A tryptophan one residue from the end of the chain was the most distinctive feature of this site on a DUF721 domain-containing protein from Methylobacteriaceae. Around it lay an aliphatic helix face, a glycine-containing loop and a strand carrying a glutamate. The binder was a nanobody, numbered sequentially rather than by an antibody scheme. All structures and binding effects described here were inferred by computation, not observed.

Target sequence: MTPAEIEAKVRGAHAEALGNRLMQRRRSSRIDDLVRDARLYGREAGADFARTHLGRLVDEAVGVAGCREGALELALHGSGHAALEGLAQALRDLTGLEVEVDGTTVRLSWA

Starting nanobody: EVQLVESGGGVVQPGGSLRLSCVASRITLRNHATAWYRQTPGNQRDWLATILVIGIPLYADSVKGRFTVSRDNAKNTVYLQMNSLRPEDTALYYCRDVKYNYWGQGTLVTVSS

This is the structural model for those sequences.
């Protein structure tokens, strides 16, 4: 194997590893951004948010459960209370988990 | 009313396997999250696993990779497959319906040589 072939192989492996790390990081930060930036008003908007983002919310719960946490908290500071209640009820129906609204926070519990 | 009945506990050697069952009446487990816990004397119940309505499992770190939770909707039953059992897994095992917070009576697992 020539020096140039060795270098190309190492560069390819490094680029792949970096891309994988960035993709994992982006997945995690996307749900935090979506929750933080959400501006939901009315019960149906909350329910629609749950249905639209269920896959990402469940992926976050799986990651958090591996870290010995028994719950996931969603801080929706820019959203109305009726929307938080609609979000919570839709999450209960879709996941079967306990879901509680406390102030501007929605808390999903599995433990 | 609602009843959850665990079964499948018993005595097994270290490294062995057991499958626990949780059979429900008067609720359809397809529409509920079901959880498994275990308890040793003098301690609080420890959460082990939960299977969501959508069929995705969540696991405590202590059992991840060794235990698998699953649901058979036709039998209205949730299972806990326990592999690579250790003496520390000796406990009374409970299933719980998360929505209504009902518990079964427990099934005893003893891991001993």

In the starting model, framework Trp47 and CDR2 Thr50 of the binder lay against that tryptophan, target Trp110, and hydrogen-bonded to its backbone. Other CDR2 side chains covered target Leu54, Val58, Val62, Leu94, Thr95 and Leu97. In CDR3, binder Arg96 formed a salt bridge with target Glu98. This design served as the current lead until displaced, and every candidate was built from the lead and compared with it.

The first candidate, p.Ile56Tyr, replaced a CDR2 isoleucine that rested on target Val58. Its predicted binding outlook was strongly negative. The variant could not be placed reliably on the target. A long aromatic ring with a polar tip was probably a poor substitute for a compact aliphatic group against this helix.

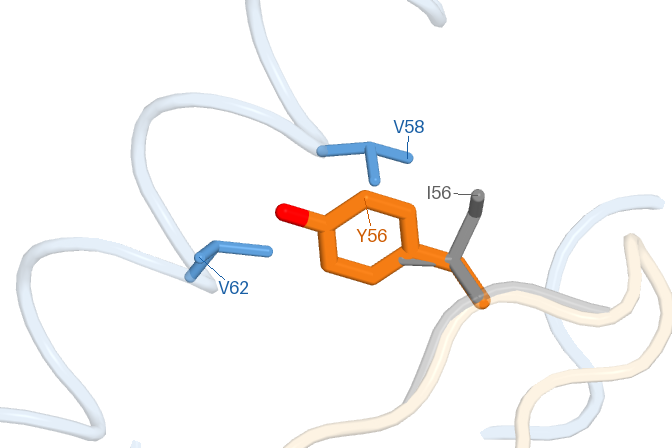
Replacement p.Ile56Tyr overlaid on the lead's pose near target Val58 and Val62, with the old side chain gray, the new one orange and target residues blue. Throughout, dashed lines are the polar contacts of just the one model drawn; the text counts only contacts that most of the models share.

Binder Leu58, also in CDR2, touched target Val62 and Trp110 and was changed by p.Leu58Glu. Following this replacement, the complex was predicted to be much less stable. No dependable binding mode emerged. A carboxylate between valine and tryptophan would likely lose water without gaining a charged partner.

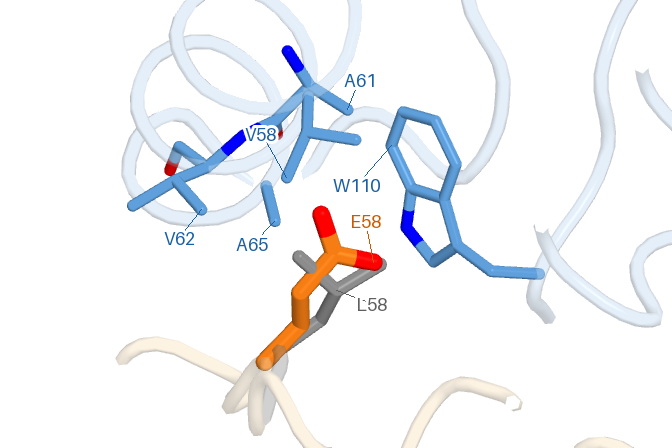
Replacement p.Leu58Glu overlaid on the lead's pose near target Val62 and Trp110.

Next, p.Leu52Phe altered the CDR2 leucine spanning target Val58 and Leu97. In the model, this variant looked like a far worse binder than the current lead, and its position was uncertain. Phenylalanine kept the hydrophobic character, so its bulk or rigid, flat shape was the likelier problem.

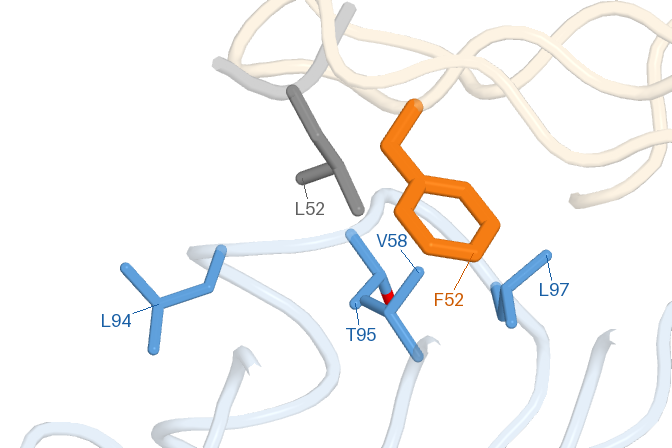
Replacement p.Leu52Phe beside target Val58, Leu94, Thr95 and Leu97.

Candidate p.Lys99Asn shortened and neutralized a CDR3 lysine that only grazed target Gly96. Versus the current lead, it was predicted to be much the weaker binder. It had no trustworthy pose, and so marginal an original contact did not explain a loss that large.

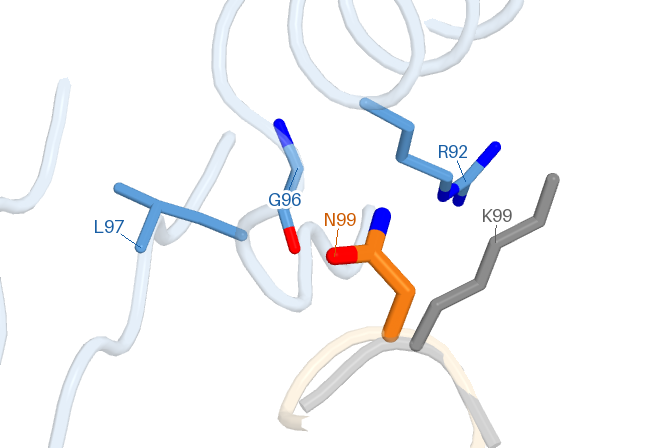
Replacement p.Lys99Asn overlaid on the lead's pose near target Arg92, Gly96 and Leu97.

In CDR2, binder Val53 leaned on target Leu94 and Thr95 and shared a backbone-to-backbone hydrogen bond with the latter. After p.Val53Ser, the modelled interface was plausibly less stable, and the geometry was unresolved. Serine could in principle make the same backbone bond, but it lacked the branched hydrocarbon that may have sheltered and positioned it.

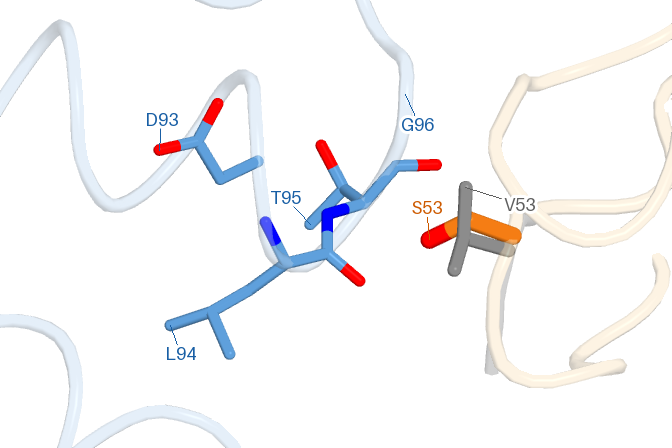
Replacement p.Val53Ser overlaid on the lead's pose near target Leu94 and Thr95.

The adjacent binder residue, Ile54, contacted target Leu54 and Val58. The p.Ile54Leu variant was expected to bind less avidly than the current lead, and no convincing complex was obtained. Because the residues were isomers, the result suggested that the position of the branch mattered to the fit or to the loop's shape.

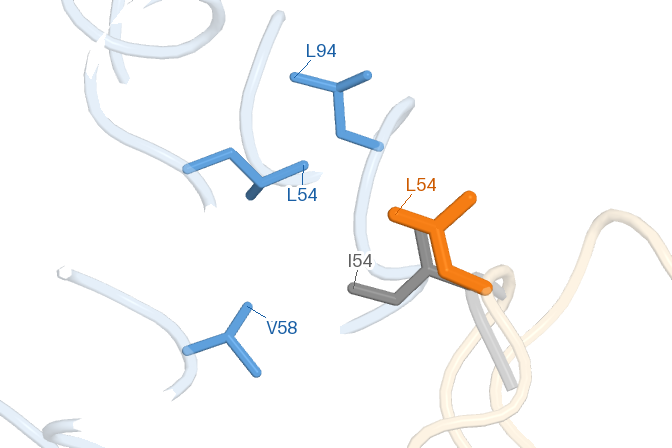
Replacement p.Ile54Leu overlaid on the lead's pose near target Leu54, Val58 and Leu94.

With p.Val53Glu, the binder valine next to target Leu94 and Thr95 became an acid. The computed binding outlook was strongly negative, a larger loss than with serine. The pose was again unreliable. Besides giving up branched packing, glutamate may have brought its charge too near target Asp93 and the loop's carbonyl oxygens.

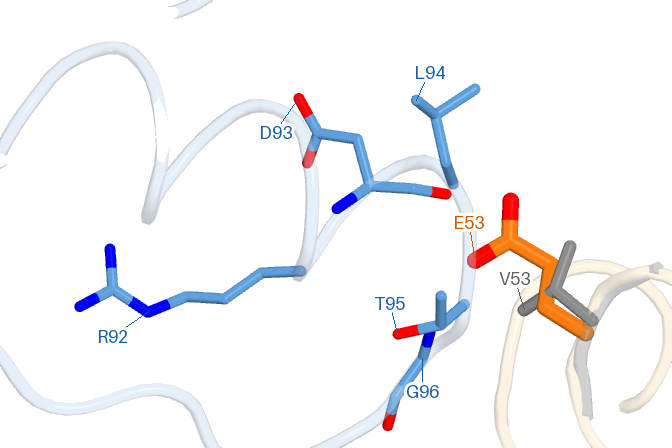
Replacement p.Val53Glu overlaid on the lead's pose near target Asp93, Leu94 and Thr95.

Candidate p.Val53Tyr/p.Pro57Tyr/p.Leu58Met changed that same valine, a proline that brushed target Val62, and the leucine against target Val62 and Trp110. Following these replacements, the predicted complex was far less stable, with no settled arrangement. Added aromatic bulk or the loss of proline's rigidity could have disturbed CDR2, but no single change could be blamed.

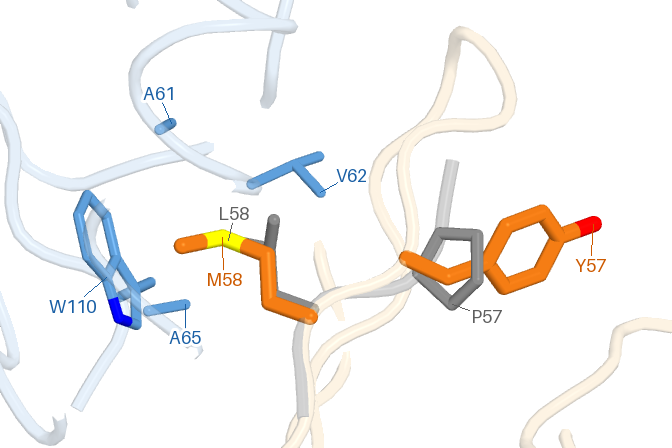
Replacements p.Pro57Tyr and p.Leu58Met overlaid on the lead's pose near target Ala61, Val62, Ala65 and Trp110.

The binder lysine at the edge of target Gly96 was changed again in p.Lys99Ser. This variant looked, by prediction, like a much worse binder than the current lead and could not be positioned with confidence. Both small neutral substitutes had now fared poorly, hinting that lysine's length or charge contributed something the contacts did not reveal.

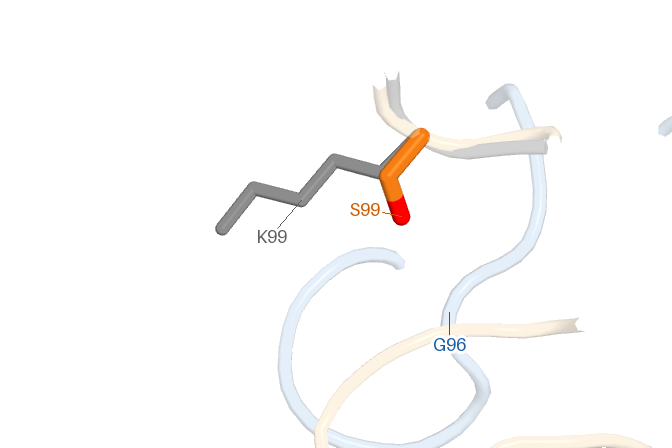
Replacement p.Lys99Ser overlaid on the lead's pose near target Gly96.

Candidate p.Leu52Arg put a long cation in place of the binder leucine between target Val58 and Leu97. Versus the current lead, it was computed to be the weaker binder by a wide margin. No credible pose resulted. Together with phenylalanine, it suggested limited room here, with burial of a charge as a possible further cost.

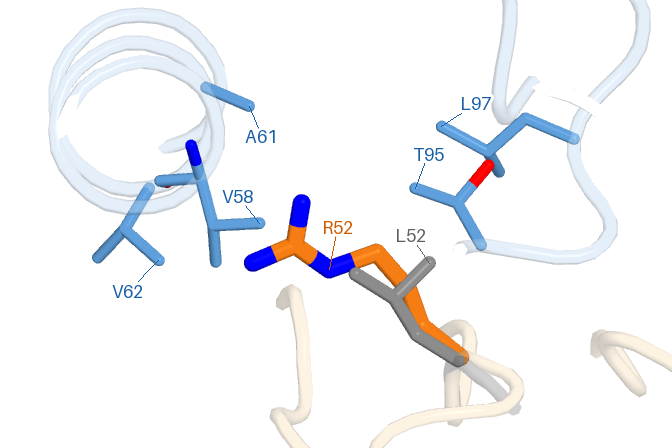
Replacement p.Leu52Arg overlaid on the lead's pose near target Val58, Thr95 and Leu97.

In CDR1, binder Ala33 sat against target Gly96. The interface after p.Ala33Asp was predicted to be far less stable, and its structure remained uncertain. A methyl group could approach the glycine backbone closely, whereas aspartate probably crowded it and had no good way to satisfy its charge.

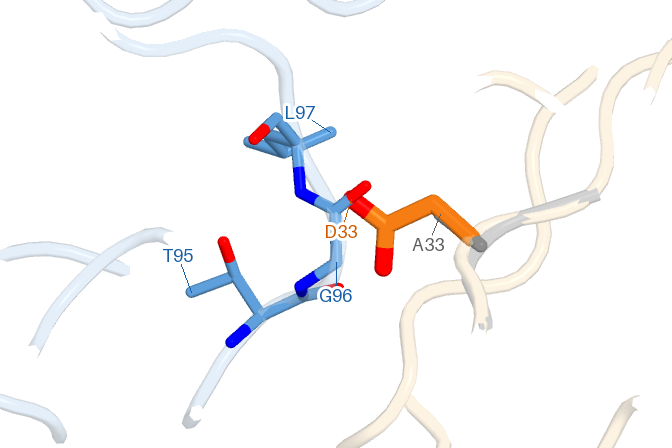
Replacement p.Ala33Asp overlaid on the lead's pose near target Thr95, Gly96 and Leu97.

The neighboring replacement, p.His32Arg, involved a CDR1 histidine with no persistent target contact. The variant was predicted to bind more avidly and became the current lead. Arginine made no persistent contact either, and binder Val98 lost its packing against target Leu97. The contacts therefore did not explain the gain, though an indirect effect on loop conformation was possible.

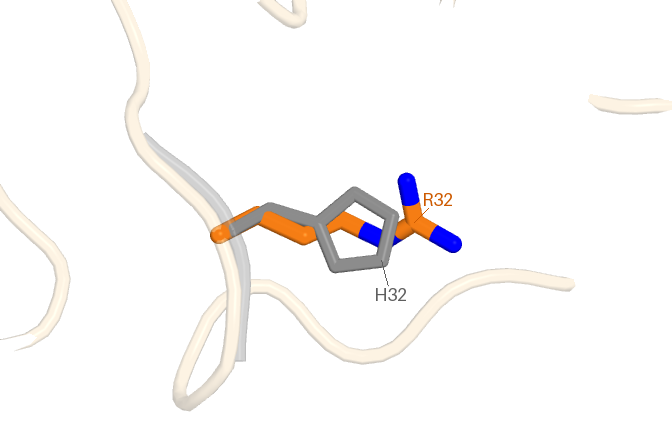
Replacement p.His32Arg, with the old binder overlaid on the new pose and no target residue close enough to draw.

In this lead, binder Val53 touched target Thr95 and kept its backbone bond there. For p.Val53Ile, the predicted binding outlook was neutral, so the lead stayed unchanged. Isoleucine preserved the bond and reached target Leu94 and Gly96 as well. Retaining a nonpolar, beta-branched side chain probably made it acceptable, although the wider contact brought no clear benefit.

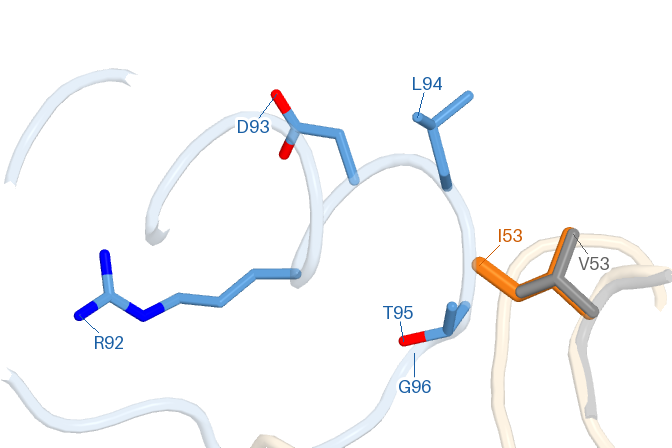
Replacement p.Val53Ile near target Leu94, Thr95 and Gly96, with the old binder overlaid on the new pose.

Candidate p.Val53Ile/p.Gly55Gln/p.Val98Arg combined that replacement with two others. Binder Gly55 had no lasting contact, while binder Val98 only skimmed target Gly96, Leu97, Glu98 and Ser109. Following these replacements, the modelled complex was more stable, and all three entered the current lead.

Binder Ile53 made the same contacts as when tested alone, and the backbone of binder Gln55 hydrogen-bonded to target Arg11. Binder Arg98 lay against target Glu98 and formed a salt bridge with it, while hydrogen-bonding to target Ser109 and the backbones of Ser109 and Ala111. A long, positive hydrogen-bond donor suited this acidic, oxygen-rich patch. Since isoleucine alone had been neutral, the gain probably required glutamine, arginine or both, but their effects were not separated.

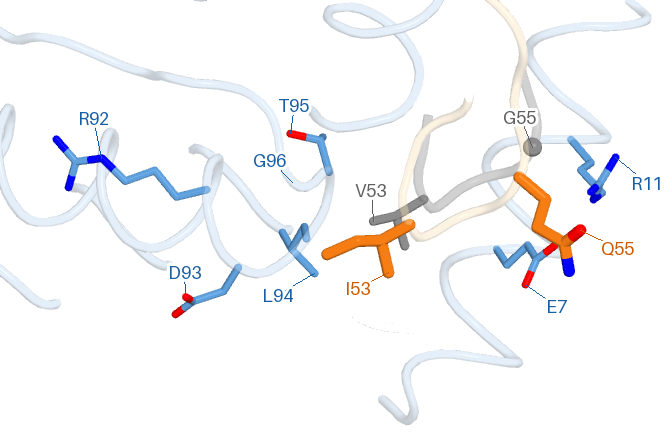
Replacements p.Val53Ile and p.Gly55Gln near target Glu7, Arg11, Leu94, Thr95 and Gly96.

In the updated lead, binder Leu52 touched target Thr95 and Leu97, binder Ile54 touched target Glu7 and Val58, and binder Arg98 held the polar network at target Glu98. The p.Leu52Val/p.Ile54Glu/p.Arg98Asn variant looked like a far worse binder in the prediction, with no well-defined pose. It shortened a packing residue, placed an acid near target Glu7 and removed the salt-bridging charge, any of which might have hurt.

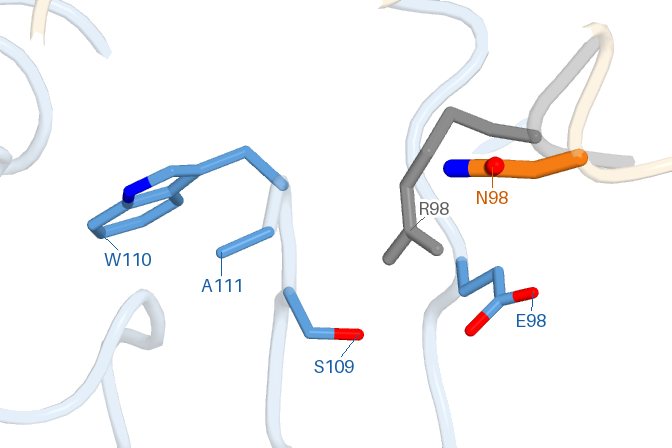
Replacement p.Arg98Asn overlaid on the lead's pose near target Glu98, Ser109, Trp110 and Ala111.

Candidate p.Ile54His changed only the binder isoleucine beside target Glu7 and Val58. Versus the current lead, it was expected to be much the weaker binder. Its placement was doubtful. A flat, polar ring apparently could not stand in for isoleucine, consistent with the shape preference suggested by leucine.

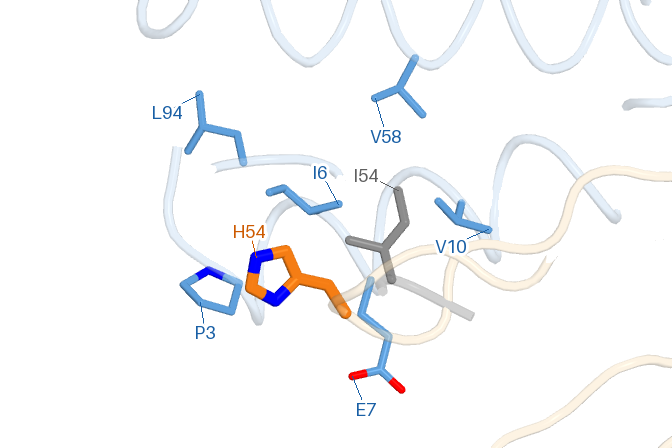
Replacement p.Ile54His near target Ile6, Glu7, Val10, Val58 and Leu94.

Next came p.Ile53Tyr/p.Ile54Lys/p.Arg98Leu, replacing the binder residues that met target Leu94 to Gly96, target Glu7 and Val58, and the target Glu98 patch, respectively. The interface afterward was computed to be far less stable, and no reliable pose was found. Leucine could not reproduce arginine's polar bonds, and both branched CDR2 side chains were gone, so the cause could not be narrowed down.

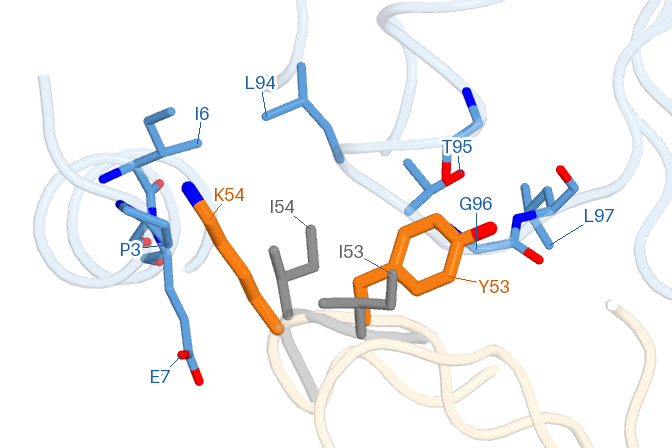
Replacements p.Ile53Tyr and p.Ile54Lys overlaid on the lead's pose near target Glu7, Leu94, Thr95 and Gly96.

Candidate p.Tyr100Asp replaced a CDR3 tyrosine that had no sustained contact with the target. It was predicted to bind more avidly and took over as the current lead. Aspartate also stayed clear of the target, and binder Arg98 lost one hydrogen bond to target Ser109. Nothing in the contacts accounted for the improvement.

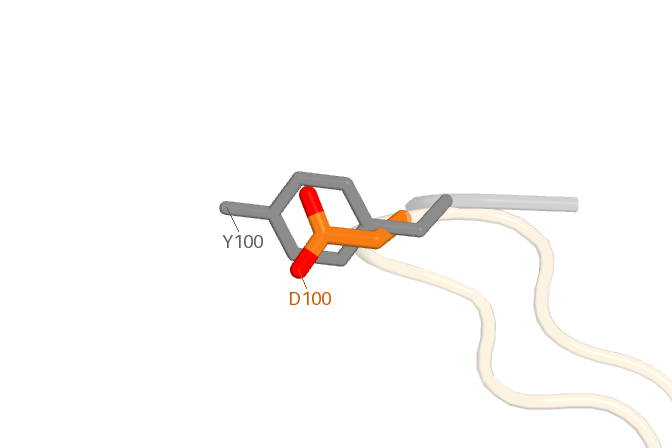
Replacement p.Tyr100Asp, with no target residue close enough to draw.

Candidate p.Ile53Lys/p.Tyr59Trp/p.Arg96Phe altered the binder isoleucine on target Leu94 to Gly96, a tyrosine lightly touching target Ala65 and Gly66, and an arginine by then only marginally near target Glu98 and Ala111. Its predicted binding outlook was strongly negative.

Binder Lys53 kept the backbone bond to target Thr95 and the packing with Leu94 and Thr95, and added a hydrogen bond to the backbone of target Asp93. Binder Trp59 remained peripheral, and binder Phe96 had no steady contact. Elsewhere, binder Leu52 lost touch with target Thr95, as did binder Asp61 with target Gly66. The new bond evidently did not offset the costs, which could not be assigned to one replacement.

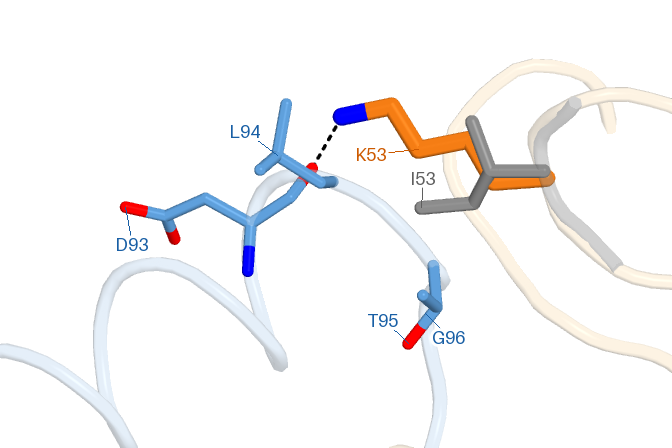
Replacement p.Ile53Lys near target Asp93, Leu94, Thr95 and Gly96, with the old binder overlaid on the new pose.

The best design overall carried p.His32Arg/p.Val53Ile/p.Gly55Gln/p.Val98Arg/p.Tyr100Asp. It was predicted to bind far better than the start, with a confidently modelled interface.

Final nanobody: EVQLVESGGGVVQPGGSLRLSCVASRITLRNRATAWYRQTPGNQRDWLATILIIQIPLYADSVKGRFTVSRDNAKNTVYLQMNSLRPEDTALYYCRDRKDNYWGQGTLVTVSS

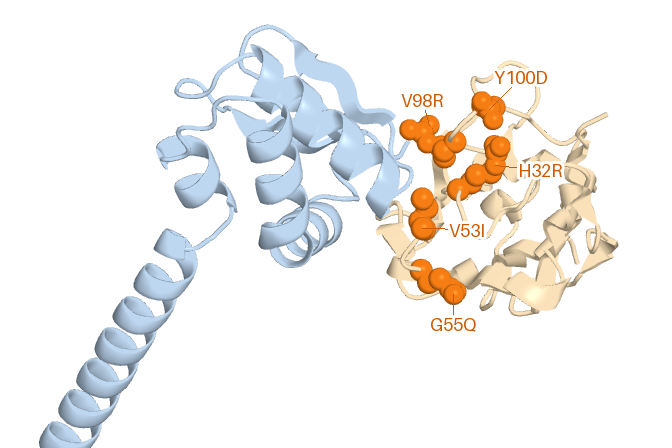
The whole final complex, with the target pale blue, the binder pale orange and side chains differing from the start as orange spheres.

Overall, the predictions favored a closely fitted aliphatic CDR2. Binder Leu52 covered target Val58, Thr95 and Leu97, binder Ile56 met target Val58, and binder Leu58 lay against target Ala61, Val62, Ala65 and Trp110. Binder position 53 suited valine or isoleucine, with its backbone bonded to target Thr95, and small binder Ala33 suited target Gly96. Isoleucine remained preferred at binder position 54, although it was not among the final model's main contacts.

At the target's C-terminus, binder Trp47 and Thr50 held Trp110 through packing and bonds to its backbone, with binder Tyr37 against target Ala111 and binder Asp61 against target Gly66 nearby; none of these was varied. The favored design also used binder Arg98 to pair with target Glu98 and reach the backbones of target Ser109 and Ala111. Binder Arg32, Lys99 and Asp100 were preferred for reasons the contacts left unclear.

The predictions argued against aromatic rings at binder positions 52, 54 and 56, against charge at 33, 52 and 58, against serine or glutamate at 53, and against small neutral residues at 99. They favored keeping the nonpolar center compact, with a long basic side chain at the site's acidic edge.